The target is phosphatidylinositol-4-phosphate 5-kinase from Gammaproteobacteria incertae sedis.

Target sequence: MKDVEHTQKLFNDMKQVTTYRDGKKHGKETYWYPIGQKASECFYIDNKLEGELTAWTEFGLVIQQDNYKSGLLHGLSRVWNEEGQLESEIMFKHGKPSGKFTFYENGVKVKEGVADYSNDDSPYNFDNETVN

Starting minibinder sequence: VRVFRIRVPLVDPGNPFRREEAIRRAYIAALAAVLMADEGDYDFDDFQFRYEDDDNGNPVVVVVLTVRRRRR

All structures and binding effects described here are computed, not measured.

For D to G at binder position 46, the predicted outcome is no change in affinity. The aspartate, on strand 2, only grazes target Y124, so glycine probably has little to give up. The starting design remains the template for the next variant.

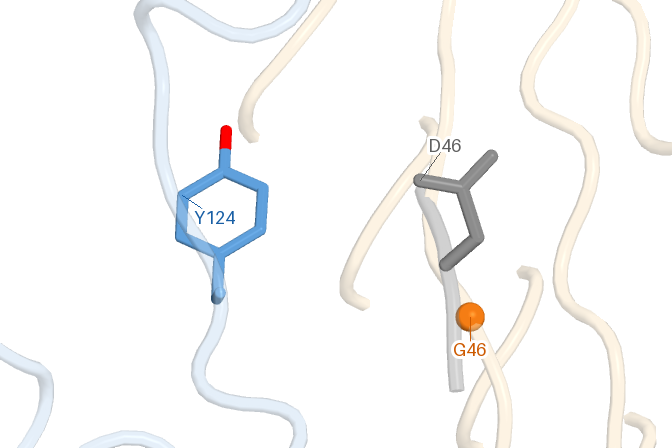
D to G at position 46 beside target Y124, with the old side chain gray, the new one orange and target residues blue. Throughout, dashed lines are the polar contacts of just the one model drawn; the description keeps to bonds found in a majority of the models.

With P to E at position 16 and I to R at position 23, predicted affinity rises. Both lie on helix 1. Position 16 gives up a marginal contact with target L10. At position 23, where isoleucine has no lasting partner, arginine forms a salt bridge with target E129 and a hydrogen bond to the backbone of target F126. Its length and charge suit that acidic loop, although the two mutations are not tested separately. Both enter the template.

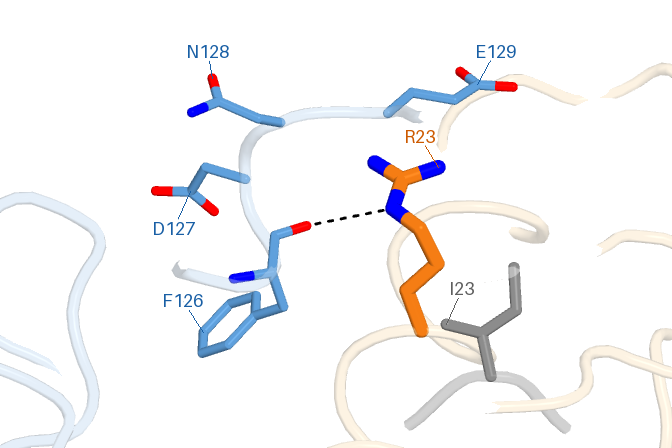
I to R at position 23, with target F126, D127, N128 and E129.

The variant with D to F at position 46 is predicted to keep its affinity. The light contact with target Y124 disappears and the ring finds no replacement, suggesting that this side chain contributes little. The template is unchanged.

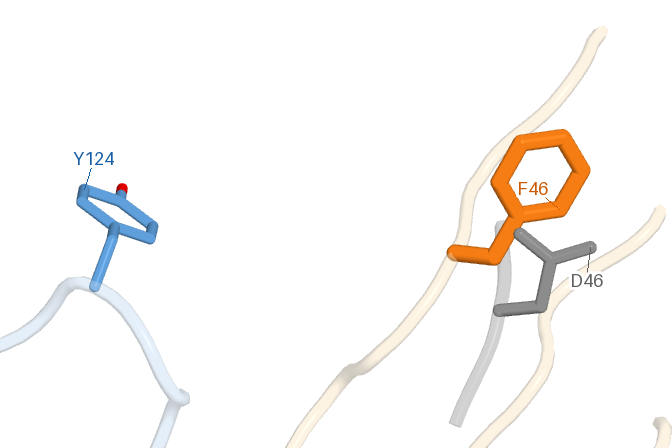
D to F at position 46, with target Y124.

For R to V at position 24, the predicted outcome is a loss of affinity. This helix 1 arginine rests against target L53, whereas valine contacts target F126. Arginine's long carbon chain can serve as a hydrophobic surface, and short, branched valine may lack the reach to replace it. Arginine stays.

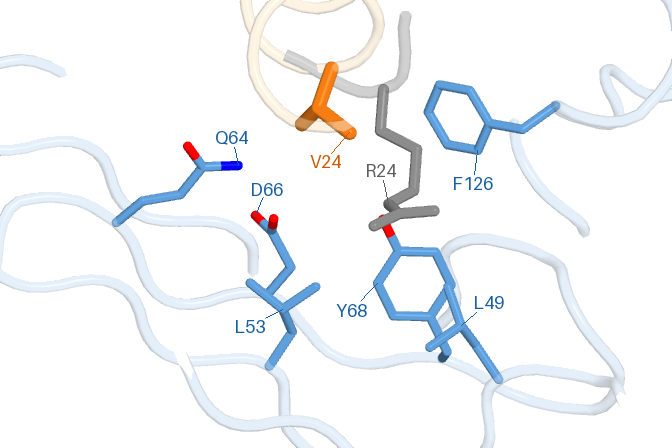
R to V at position 24, with target L53, Q64, Y68 and F126.

With L to Q at position 31, E to L at position 39, Y to I at position 42 and D to L at position 45, computed affinity rises. Binder Q31, on helix 1, lies against target F92 and P97 as leucine does. On strand 2, binder I42 turns a glancing contact with target Y117 into steady packing, and binder L45 begins to brush target Y124. Loop position 39 remains unengaged. Closer packing or the removal of two negative charges could help, but no mutation is isolated. All four are carried forward.

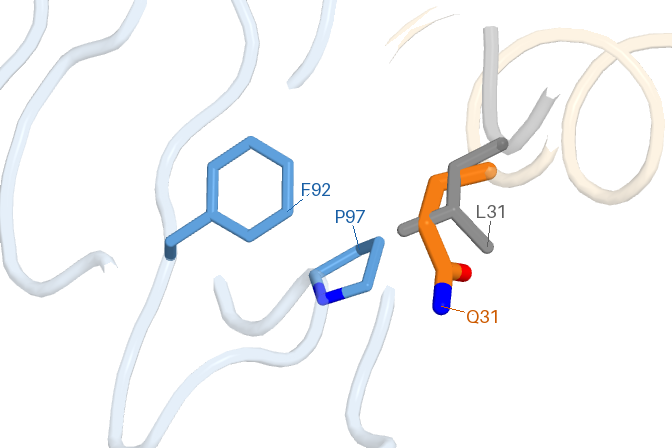
L to Q at position 31, with target F92 and P97.

The variant with D to E at position 46 keeps its modelled affinity. In the current template this position's backbone hydrogen-bonds to target Y124, and the bond lapses with glutamate at no evident cost. Aspartate is retained.

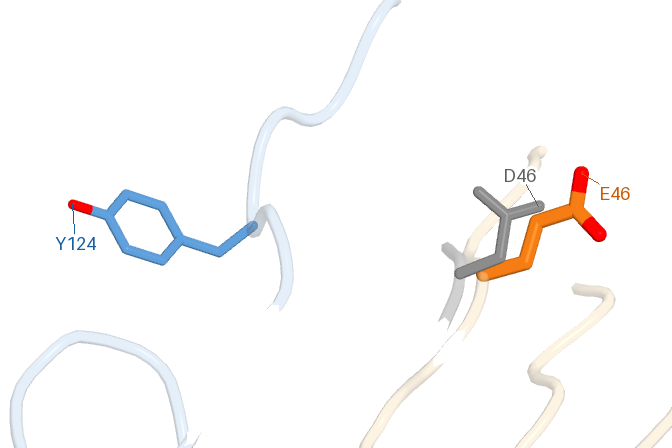
D to E at position 46, with target Y124.

For E to Q at position 21, the predicted outcome is a gain of affinity. The helix 1 glutamate has no stable contact, while glutamine lightly meets target A55 and I63. A neutral amide is probably easier to place beside these nonpolar residues than a charge. Elsewhere, binder R19 gains a salt bridge with target E129, and binder N15 and R25 hydrogen-bond to the target backbone at F11 and I63, respectively. This variant becomes the template.

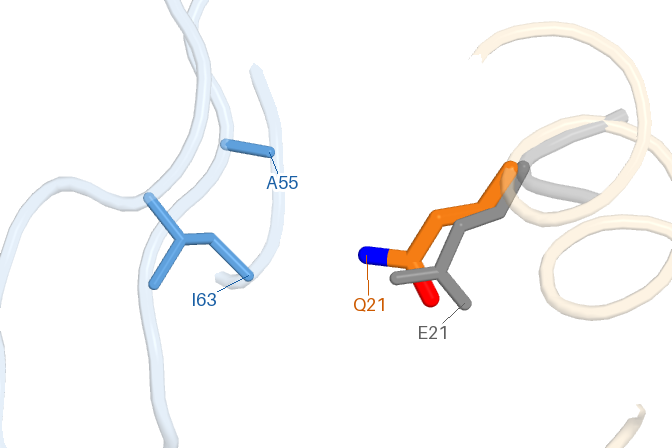
E to Q at position 21, with target A55 and I63.

With I to V at position 28, predicted affinity holds steady. Both side chains project from helix 1 and sit loosely near target L73, V79 and I90, which may explain why one carbon fewer matters little. The mutation is not adopted.

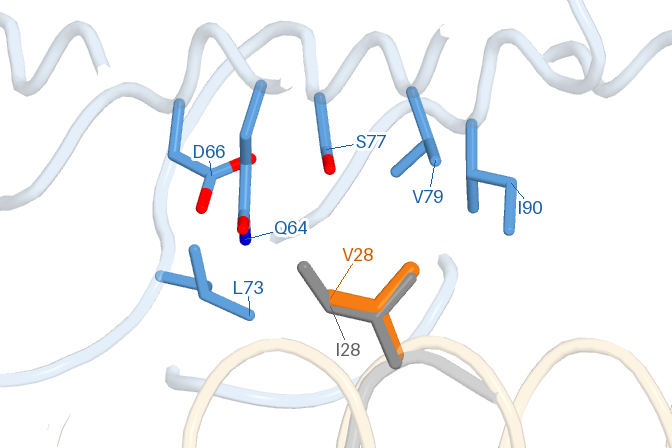
I to V at position 28, with target Q64, L73, V79 and I90.

The variant with R to M at position 24 and F to A at position 44 is predicted to lose affinity. Methionine, like valine, contacts target F126 instead of L53, so length alone does not reproduce arginine's placement. On strand 2, alanine gives up the ring's packing against target K96, Y117 and D120, and a backbone hydrogen bond to D120 also goes. Either mutation could be responsible, and neither is kept.

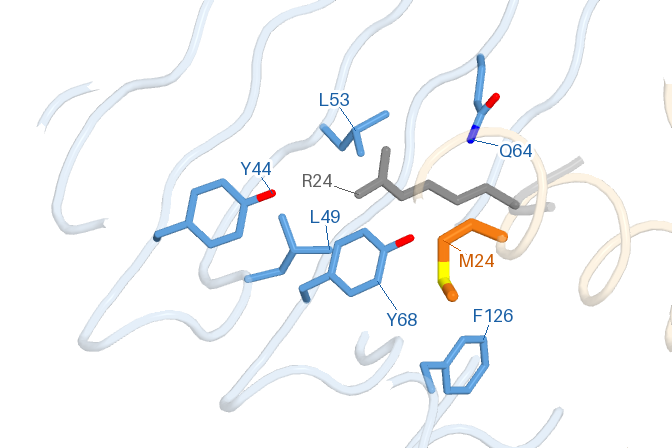
R to M at position 24, with target Y44, L53, Y68 and F126.

For D to K at position 12 and R to L at position 25, the predicted outcome is weaker binding. Reversing the charge in the binder's loop removes a hydrogen bond to target N12. Leucine packs against target Q64 but cannot supply arginine's hydrogen bond to the backbone of target I63. The missing polar contacts plausibly outweigh the new packing, and the template stands.

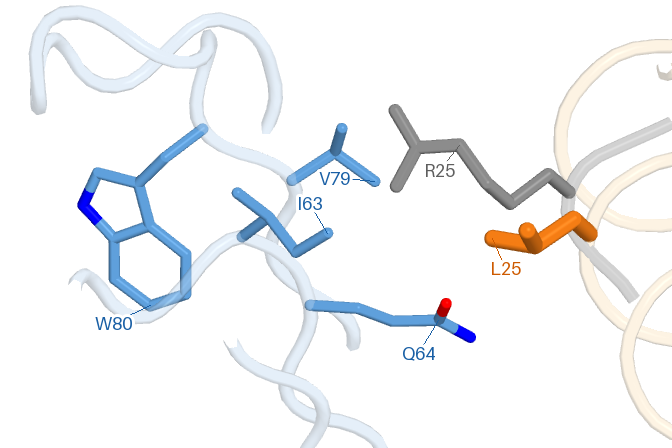
R to L at position 25, with target I63, Q64, V79 and W80.

With N to I at position 15 and F to I at position 49, computed affinity is about the same. Loop position 15 trades its hydrogen bond and packing with target F11 for contact with target L10. Position 49, on strand 2, shifts from target F126 to Y124 and gains a backbone hydrogen bond with target N132. These exchanges may cancel out, and neither mutation is retained.

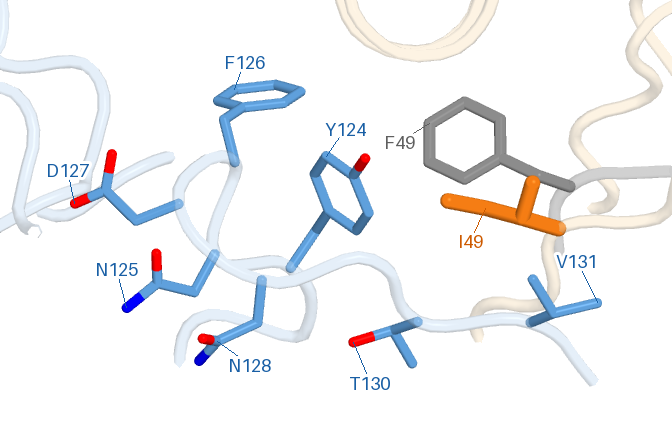
F to I at position 49, with target Y124, F126 and neighbouring residues.

The variant with R to E at position 18, R to Q at position 19, E to S at position 20 and L to F at position 45 loses predicted affinity. On helix 1, position 18 stays peripheral and serine removes a negative charge near target E29, but position 19 loses its salt bridge with target E129. Position 45 also loses a backbone hydrogen bond to target Y124. Any relief of repulsion appears insufficient, and all four mutations are discarded.

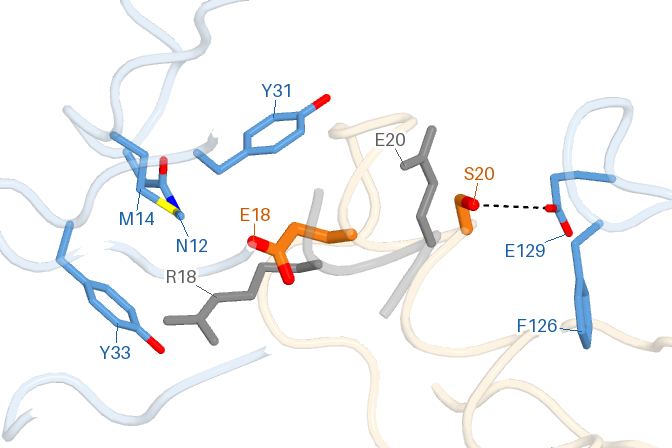
E to S at position 20 and R to E at position 18, with target N12, M14, Y33 and E129.

For I to F at position 42, the predicted outcome is a loss of affinity. Both residues pack against target Y117, so that contact does not explain the result. The larger ring may disturb the adjoining backbone, since binder G40 loses its hydrogen bond to the same tyrosine. Isoleucine stays.

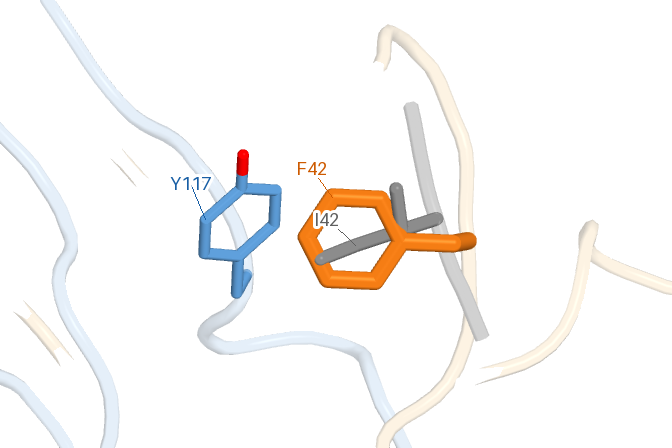
I to F at position 42, with target Y117.

With R to S at position 24, Q to I at position 31 and L to I at position 35, predicted affinity falls sharply. Serine hydrogen-bonds to target Q64 but leaves target L53, and position 31 loses target F92. Position 35 keeps target F101 and F103 but loses I90, P97 and Y117. Isoleucine branches closer to the backbone than leucine or glutamine and may reach less far into this hydrophobic surface. Packing thins at all three helix positions, so the cost cannot be assigned to one. The template is unchanged.

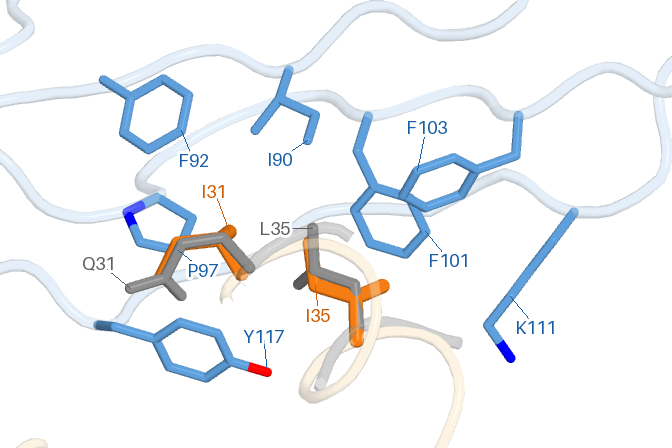
L to I at position 35 and Q to I at position 31, with target I90, F92, P97, F101, F103 and Y117.

The variant with I to V at position 28 and L to W at position 65 is computed to lose affinity. Valine preserves the loose contacts around target V79 and is neutral alone, which points to tryptophan. Neither residue at position 65, on strand 3, engages the target, so the added bulk may act through the binder's own fold. Both mutations are dropped.

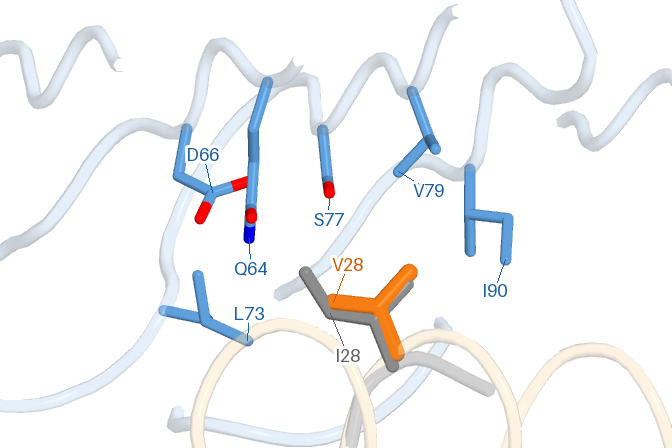
I to V at position 28, with target D66, L73, S77 and V79.

For N to R at position 58, the predicted outcome is unchanged affinity. This strand 3 site makes no lasting contact with the target in either form, and the template keeps asparagine.

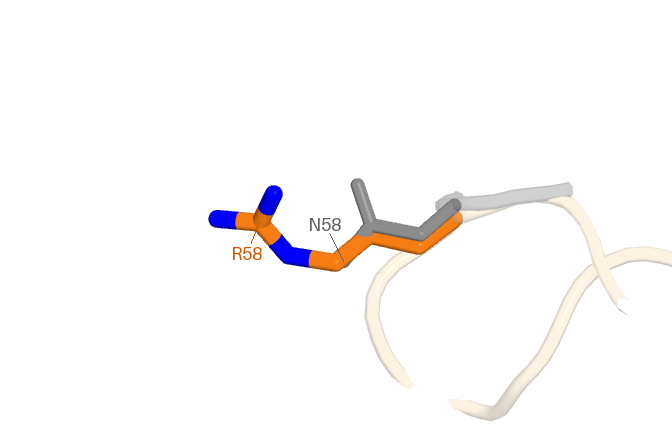
N to R at position 58, with no target residue near enough to draw.

With I to V at position 28, A to Y at position 29 and F to E at position 47, predicted affinity rises. Binder V28 now packs against target V79. Its helix neighbour Y29, unlike the unengaged alanine, also meets V79 and hydrogen-bonds to target E87. On strand 2, binder E47 gives up target F126, keeps target Y124 and forms a salt bridge with target K96. Because valine alone is neutral, the gain probably requires the tyrosine, the glutamate or both. All three mutations are kept.

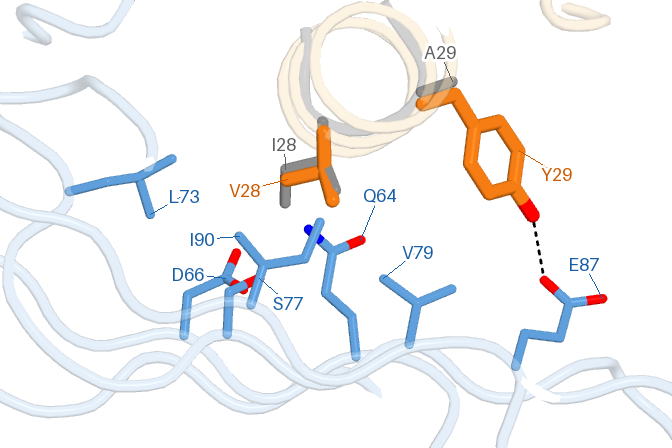
I to V at position 28 and A to Y at position 29, with target L73, V79, E87 and I90.

This last variant is the best overall. Its interface is modelled with confidence, and it is predicted to bind far better than the starting design.

Final sequence: VRVFRIRVPLVDPGNEFRREQARRRAYVYAQAAVLMADLGDIDFLDEQFRYEDDDNGNPVVVVVLTVRRRRR

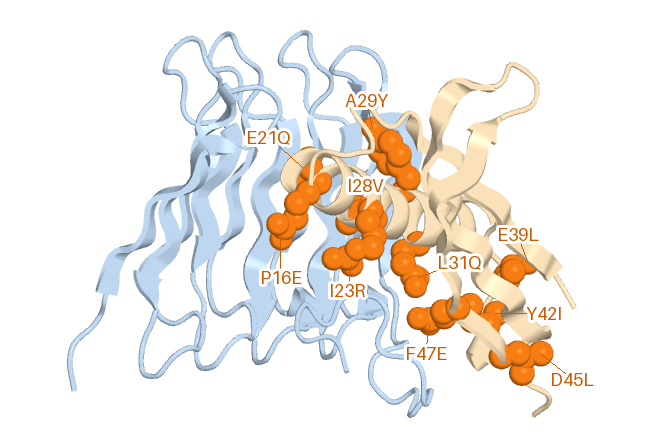
The final complex, with the target pale blue, the binder pale orange and side chains that differ from the start as orange spheres.

The predictions favor a binder whose helix 1 covers the hydrophobic face of the target's strands. Binder F17 and Y27, never varied, supply rings against target M14 and Y31 and against target L73 and F126, respectively. Binder R24 reaches target L53, Q31 meets target F92 and P97, and L35 spans the target patch around I90, F101 and F103. On strand 2, the favored design places isoleucine at position 42 and an aromatic ring at position 44 against target Y117.

Around this core, the predictions favor a neutral amide over an acid at binder position 21. They also favor matched polar groups, although the evidence comes from combined mutations: aspartate at 12 for target N12, arginine at 23 for target E129, arginine at 25 for the target backbone, tyrosine at 29 for target E87 and glutamate at 47 for target K96. They disfavor replacing binder R24, adding bulk at position 42 and probably at 65, and combinations that strip packing from positions 31, 35 or 44. The substitutions tried at positions 46 and 58 make little predicted difference.